The binder covered a largely nonpolar surface of the molybdopterin synthase catalytic subunit from Actinomycetota, where two strand tryptophans lay between neighbouring helices and a methionine-bearing tail. All structures and binding effects described here were computed, and none was measured.

Target sequence: MTRSAWISTEAIDLAAMLTSVDRPTHGAVASFVGQVRDHDPEAAGEVVALRYTCHPDAGRFIEEVVARTVAEHDSAGETDVSATHRIGDLDVGDLALVVVVGSAHRDLAFTLCRAVVEAIKHELPVWKQQFEVDGSHVWSGMSC

Starting minibinder, 64 residues: RVIPLELVSERVTLKMKAFPELDGSFYLAFMIRDRRGRTELLVGAASTADAARAEARRVFRRAQ

Predicted complex (target, then binder):
């Protein structure tokens, strides 16, 4: 079973990630696709771009977070999981976080996909700087 | 085992996360928000969890 988790410095290839968790035995694939949007509750105005920065060892953190979350929800090792967070400069519409889960059963696919997304949002040392149309910016990503 | 901490006053909110390093120390991230909604991200380091929390309190006091 696949357990791939990494930090992306280039555009995320969603189709490749969906294929990576596809097996003849899987009846379900669940995905979360987090993309940059032009509005954010923490920004005063319209958001035109994002910059994600991270801890130098963020790759280790995402591997550990995903491995622990999978162990908590799929002790039998019956799922395939692929997860990545992009860093660097992103435009509106770019993909920032993608999690895909393949499973024989849809309930497990959904449950694990959600759990991985939540764990990443709380435990991955990645921060976003949102640039607004007036040239100002705001930091976010410290929710918990 | 990320360690979170939040400190709030009438003037600012500080959120810290302390991320464990392989050597047992912590990488610290502080996000400070003032009453006008302006934010600042600061980073730091601490040798222990208690030192991380103490550093958060020092940063919080300075932000007043």
């Amino acid at each position: 079973m696949t357990r791939s988790a990494w930090i992306s410095t280039e555009a995320i290839d969603l189709a490749a990630m969906l294929t990576s968790v596809d097996r003849p035995t899987h009846g379900a694939v669940a995905s979360f696709v987090g993309q940059v949007r032009d509005h954010d509750p923490e920004a005063a105005g319209e958001v035109v771009a994002l910059r994600y920065t991270c801890h130098p060892d963020a790759g280790r953190f995402i591997e550990e977070v995903v491995a622990r979350t999978v162990a908590e929800h799929d002790s039998a090792g019956e799922t395939d999981v692929s997860a990545t967070h992009r860093i660097g400069d992103l435009d509106v519409g770019d993909l920032a976080l993608v999690v895909v889960v393949g499973s024989a059963h849809r309930d497990l696919a959904f449950t694990l996909c959600r759990a991985v997304v939540e764990a990443i949002k709380h435990e991955l040392p990645v921060w976003k700087q949102q640039f607004e149309v007036d040239g100002s910016h705001v930091w976010s990503g410290m929710s918990c | 085992r990320v360690i979170p901490l939040e400190l709030v006053s009438e003037r600012v909110t500080l959120k810290m996360k302390a991320f464990p390093e392989l050597d047992g120390s912590f990488y610290l991230a502080f996000m400070i928000r003032d009453r006008r909604g302006r934010t600042e991200l600061l980073v730091g380091a601490a040798s222990t969890a208690d030192a991380a929390r103490a550093e958060a309190r020092r940063v919080f006091r300075r932000a007043q």

Trial 1 changed binder threonine 39 to phenylalanine. In strand 4, the threonine had touched target Val138 and Trp139 and hydrogen-bonded to the Trp139 backbone. The result was a predicted loss. Phe39 met target Glu42 instead, and binder Lys17 and Met31 lost contacts with the tail, suggesting that the ring disturbed the fit against the target strand.

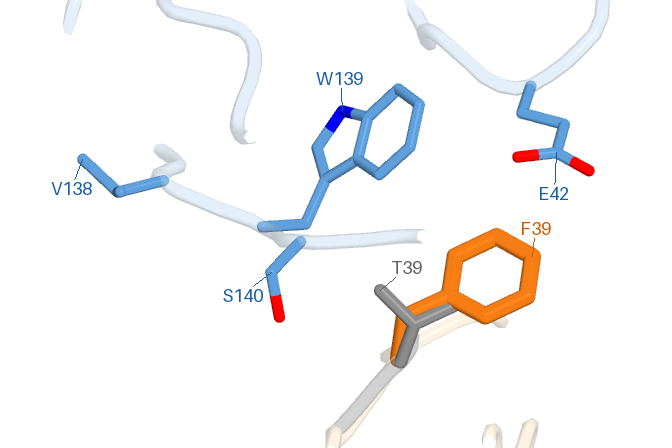
Threonine 39 to phenylalanine, with the old side chain gray, the new one orange, and target Glu42, Val138 and Trp139 blue. Only one of the repeated predictions is pictured each time, with dashes for its possible hydrogen bonds; the text goes by what most predictions agree on, which may be fewer bonds.

Trial 2 combined lysine 17 to serine with alanine 29 to tryptophan. Lys17, in strand 2, had touched target Met142 and bonded to the His122 and Ser143 backbones; Ala29, in strand 3, had rested on target Trp127. The pair was predicted to weaken binding greatly. No reliable bound arrangement emerged, perhaps because serine lacked the reach or tryptophan lacked room.

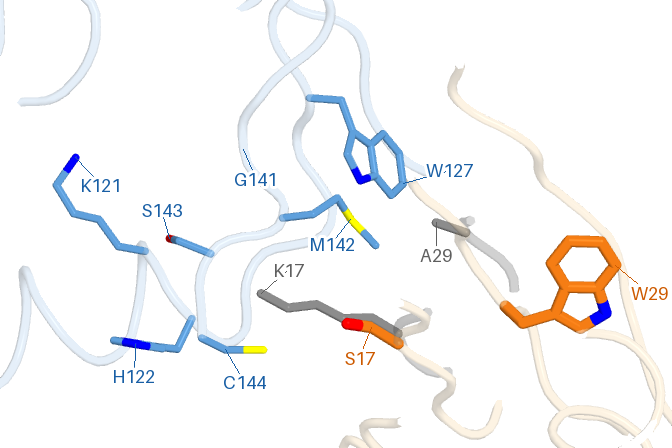
Lysine 17 to serine and alanine 29 to tryptophan, overlaid on the earlier pose near target His122, Trp127 and Ser143.

Trial 3 made glutamate 6 to lysine in strand 1 and aspartate 50 to glutamate in the helix, neither position having steadily touched the target. Predicted binding was essentially unchanged. The new residues also stayed clear, and the starting design remained the running best.

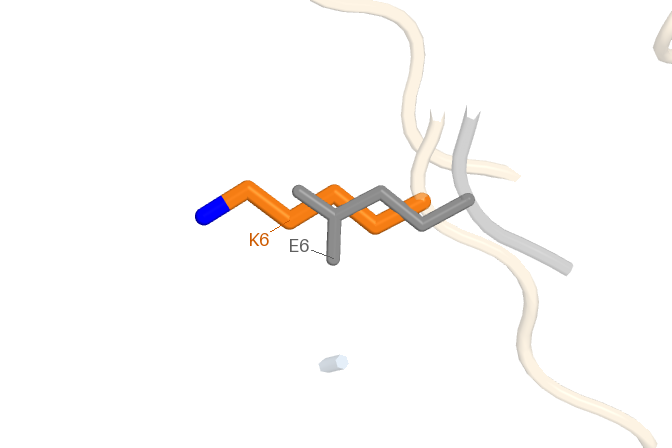
Glutamate 6 to lysine, with no target residue close enough to draw.

Trial 4 paired phenylalanine 19 to tyrosine with methionine 31 to isoleucine. Phe19, in strand 2, had lain against target Phe61, Glu123, Leu124, Pro125 and Trp127; Met31, in strand 3, against target Trp139, Ser140 and Met142. A large predicted gain made this the running best. Ile31 kept the same partners, while Tyr19 kept Phe61, Pro125 and Trp127 and hydrogen-bonded to the last. The added hydroxyl or isoleucine's preference for strands may have helped.

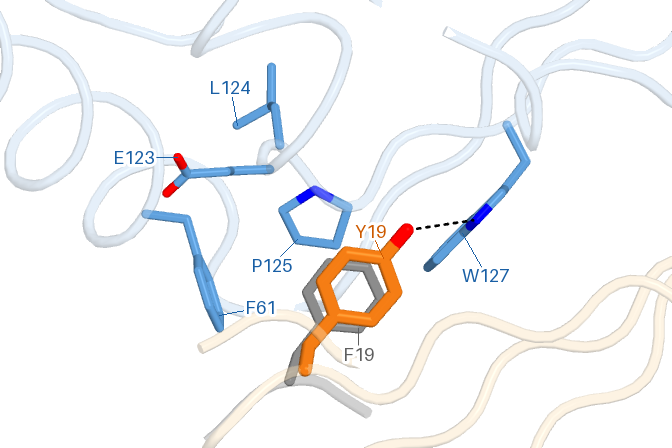
Phenylalanine 19 to tyrosine beside target Phe61, Pro125 and Trp127.

Trial 5 introduced tyrosine 27 to serine and isoleucine 31 to threonine, both in strand 3. Tyr27 had contacted target His55 and Trp127, and Ile31 target Trp139, Ser140 and Met142. These mutations were predicted to diminish binding sharply. The binder could not be placed with confidence, plausibly because small polar side chains covered the tryptophans poorly.

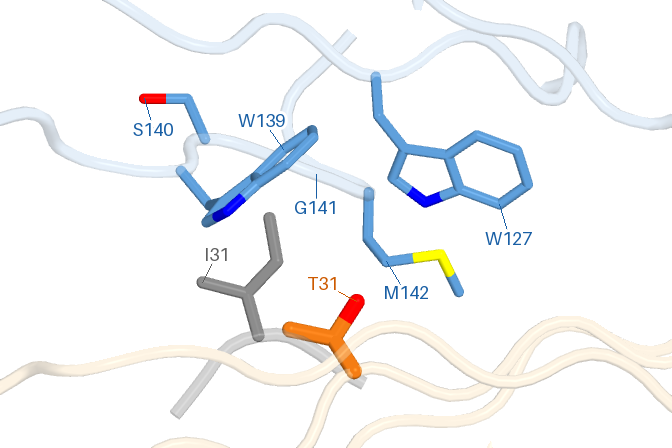
Isoleucine 31 to threonine near target Trp139, Ser140 and Met142.

Trial 6 brought together leucine 5 to glutamate, valine 12 to glycine, tyrosine 27 to phenylalanine and valine 43 to phenylalanine, one in each strand. Only Tyr27 had held steady contacts, with target His55 and Trp127. The set was predicted to strengthen binding and was carried forward. Phe27 retained both partners and Phe43 reached Trp127, while Glu5 and Gly12 made no steady contact. Fuller burial of Trp127 was a likely reason, though no mutation was isolated.

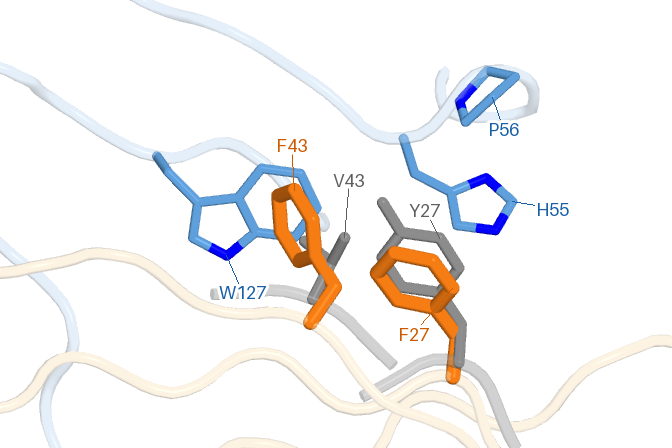
Tyrosine 27 to phenylalanine and valine 43 to phenylalanine with target His55, Pro56 and Trp127.

Trial 7 tested glutamate 5 to leucine and, in the helix, arginine 61 to glutamate. Neither old residue had a steady target partner. There was no clear predicted gain or loss. Leu5 only grazed target Cys144, probably too lightly to matter, and Glu61 stayed off the interface.

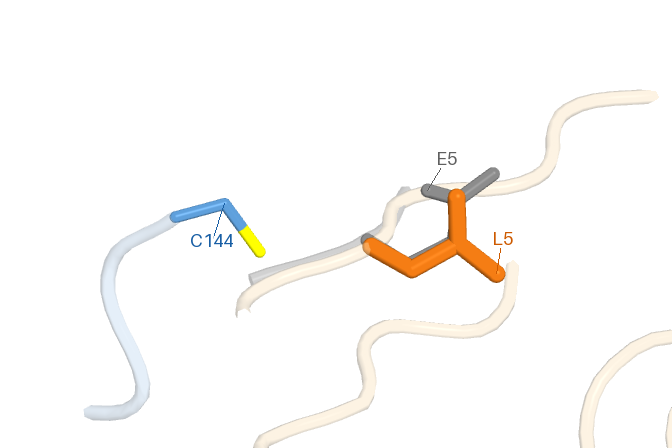
Glutamate 5 to leucine near target Cys144.

Trial 8 changed serine 47 to alanine, at a binder loop position without lasting target contact. Predicted binding held level. Alanine found no partner either, which presumably made the lost hydroxyl unimportant.

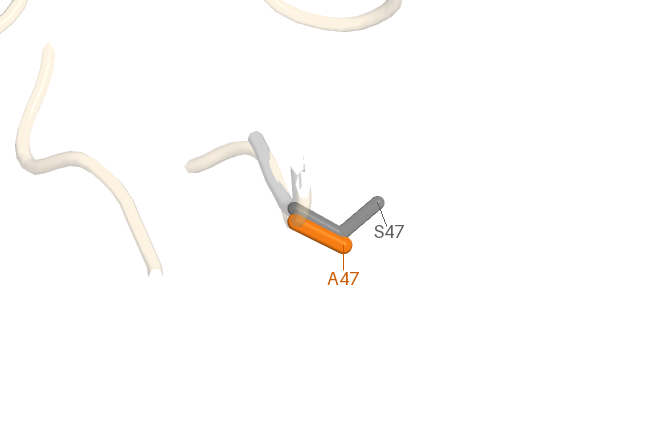
Serine 47 to alanine, with no target residue within drawing range.

Trial 9 made glutamate 6 to lysine on its own; Glu6 had formed no steady target contact. The mutation was predicted to boost binding and joined the running best. Lys6 only brushed target Cys144, but binder Lys15 gained a hydrogen bond to the target Met142 backbone, and binder Lys17 one to target Ser143. The benefit seemed indirect and dependent on context, since trial 3 had shown none in an earlier design with Glu50 present.

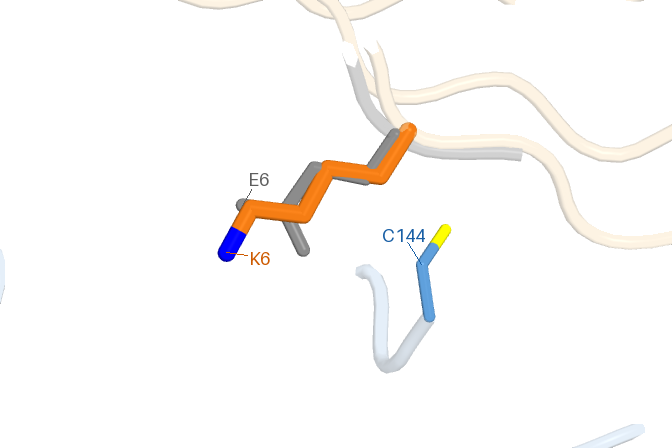
Glutamate 6 to lysine near target Cys144.

Trial 10 combined glutamate 5 to leucine with isoleucine 31 to methionine. Glu5 by then skimmed target Cys144, and Ile31 sat against target Trp139, Ser140 and Met142. The prediction stayed about the same. Both replacements kept those contacts, and binder Arg33 gained a salt bridge to target Glu42 without evident benefit. Methionine's adequacy here hinted that Tyr19 had mattered more in trial 4.

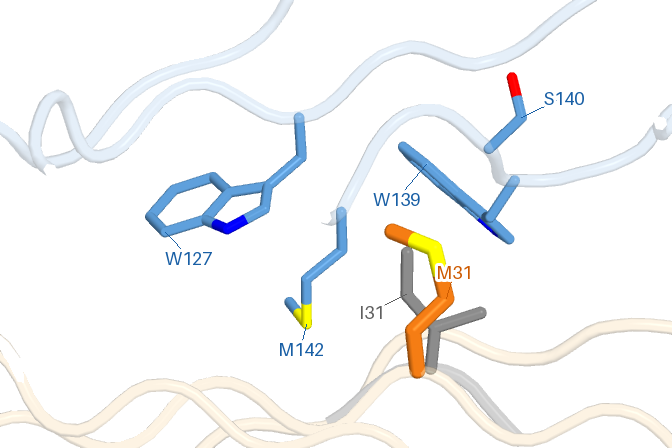
Isoleucine 31 to methionine among target Trp127, Trp139, Ser140 and Met142.

Trial 11 made isoleucine 31 to valine, arginine 33 to proline, glutamate 40 to alanine and phenylalanine 43 to tyrosine, across strands 3 and 4. Ile31 had covered target Trp139, Ser140 and Met142, and Arg33 had bonded to the target Glu42 backbone. Glu40 had grazed target Trp139, and Phe43 had leaned on target Trp127. A large predicted loss followed. Ala40 and Tyr43 kept their contacts, but Val31 reached only Met142 and Pro33 had no steady partner. Binder Pro4, Lys17 and Thr39 also lost contacts. Valine may have been too short, and proline may have distorted the strand.

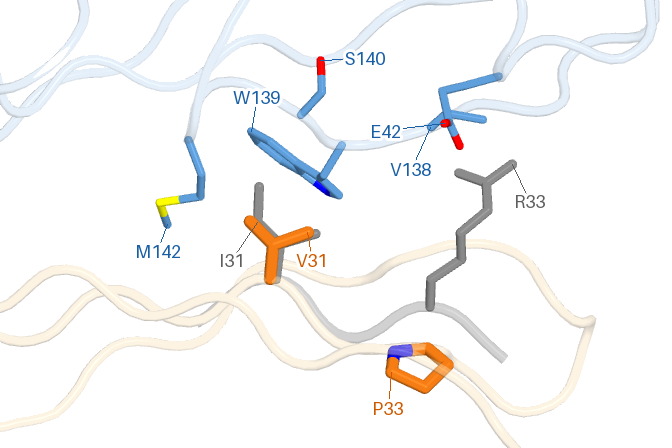
Isoleucine 31 to valine and arginine 33 to proline near target Glu42, Trp139 and Met142.

Trial 12 changed glutamate 40 to aspartate, where the binder had made only glancing contact with target Trp139. Binding was predicted to stay much as it was. Asp40 touched Trp139 just as lightly, so side-chain length seemed to matter little there.

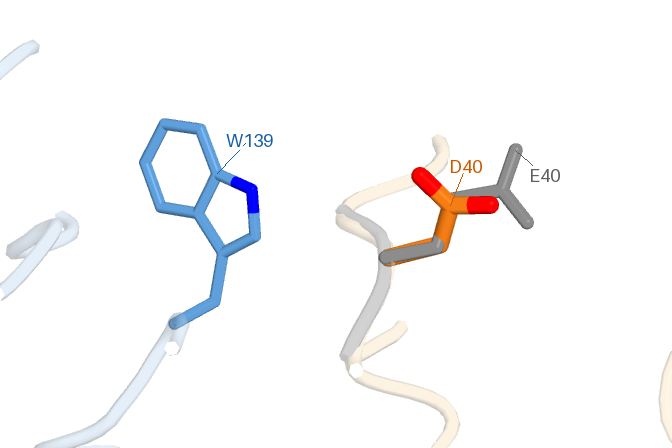
Glutamate 40 to aspartate beside target Trp139.

Trial 13 paired tyrosine 19 to arginine with leucine 22 to tyrosine. Tyr19 had nestled against target Phe61, Pro125 and Trp127, and the loop residue Leu22 against target Arg60. Together they were predicted to weaken binding severely. No dependable pose remained. A charge on that nonpolar patch was a plausible cause, although the bulkier Tyr22 could have contributed.

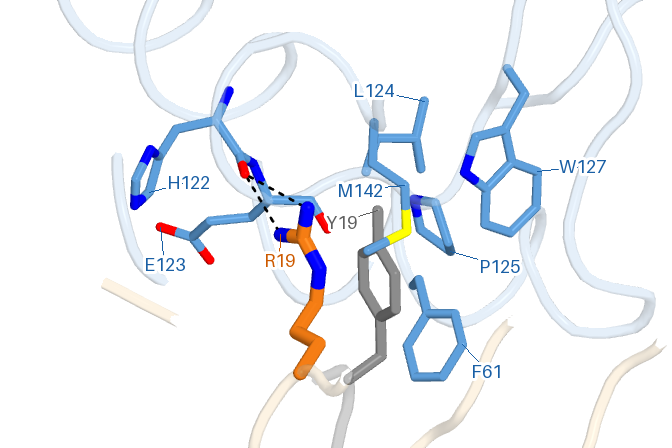
Tyrosine 19 to arginine with target Phe61, Pro125 and Trp127.

Trial 14 tested isoleucine 31 to methionine with phenylalanine 43 to lysine. Ile31 had touched target Trp139, Ser140 and Met142, and Phe43 target Trp127. The predicted effect was neutral. Met31 added Trp127 to its partners, Lys43 still lay against that ring, and binder Lys17 reached target Cys144. Lysine's hydrocarbon stem and the longer methionine may have made up for the missing phenylalanine.

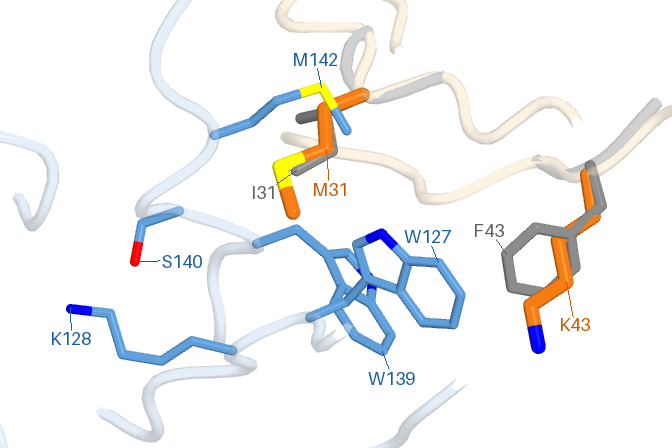
Isoleucine 31 to methionine and phenylalanine 43 to lysine near target Trp127, Trp139 and Met142.

Trial 15 introduced arginine 1 to aspartate, leucine 22 to proline, phenylalanine 27 to tyrosine and isoleucine 31 to methionine. Arg1 had sat near the like charge of target Arg68. Leu22 had contacted target Arg60, Phe27 target His55 and Trp127, and Ile31 target Trp139, Ser140 and Met142. The combination was predicted to diminish binding. Asp1 had no steady partner and the others kept theirs, so the contacts did not explain the loss.

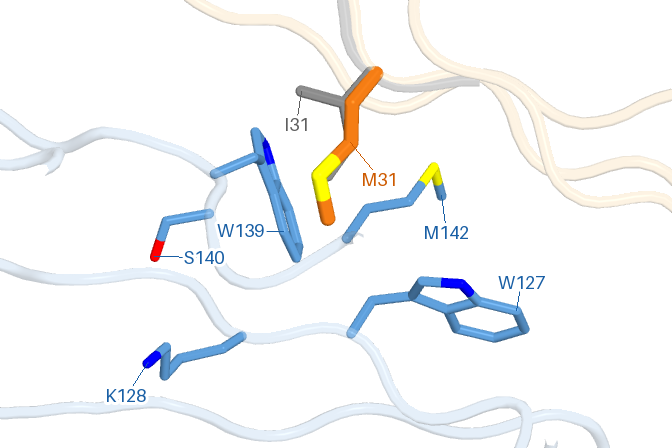
Isoleucine 31 to methionine beside target Trp139, Ser140 and Met142.

Trial 16 made lysine 17 to glutamine and tyrosine 19 to methionine. Lys17 had hydrogen-bonded to target Lys121, His122 and Ser143 and touched Met142; Tyr19 had rested on target Phe61, Pro125 and Trp127. The predicted loss was large. The binder shifted, with Gln17 keeping Met142 but bonding only to Trp127, and Met19 adding Met142 to the tyrosine's partners. Binder Phe27 gained target Pro56, while binder Val2, Pro4 and Lys15 lost contacts. Losing lysine's backbone bonds, tyrosine's flat ring or both probably loosened the fit.

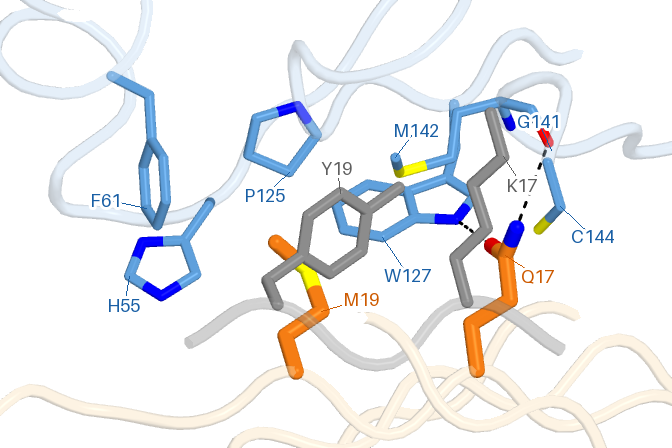
Lysine 17 to glutamine and tyrosine 19 to methionine near target Phe61, Pro125, Trp127 and Met142.

The best design overall came from trial 9, with a confidently modelled interface and a large predicted gain over the start. It carried Tyr19 and Ile31 from trial 4, Glu5, Gly12, Phe27 and Phe43 from trial 6, and Lys6 from trial 9.

Final sequence: RVIPEKLVSERGTLKMKAYPELDGSFFLAFIIRDRRGRTELLFGAASTADAARAEARRVFRRAQ

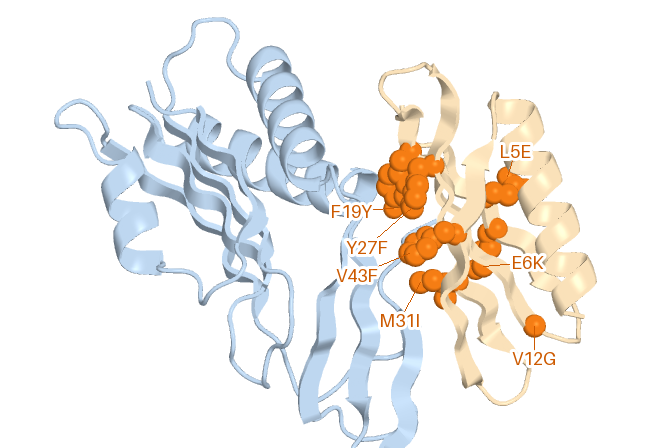
The final complex, with the target pale blue, the binder pale orange and side chains differing from the start as orange spheres.

The predictions favored a binder sheet that covered target Trp127, Trp139 and Met142 with nonpolar side chains. On the binder, that meant tyrosine at 19, phenylalanine at 27, a small alanine at 29, isoleucine or methionine at 31, and the untested Leu41. Position 43 did well with a side chain long enough to reach Trp127, either phenylalanine or, alongside Met31, lysine. Around this core, they favored hydrogen bonds to the target backbone from binder Lys15, Lys17, Arg33 and Thr39, with Lys6 helping in the later design.

Of the changes to avoid, only phenylalanine at binder position 39 was tested alone. The other large warnings came from combinations that shortened Lys17, replaced the ring at 19 or 27, enlarged Ala29, shrank Ile31 or put proline at 33. Binder positions 5, 40, 47 and 61, at or beyond the rim, accepted substitutions with little change in predicted binding.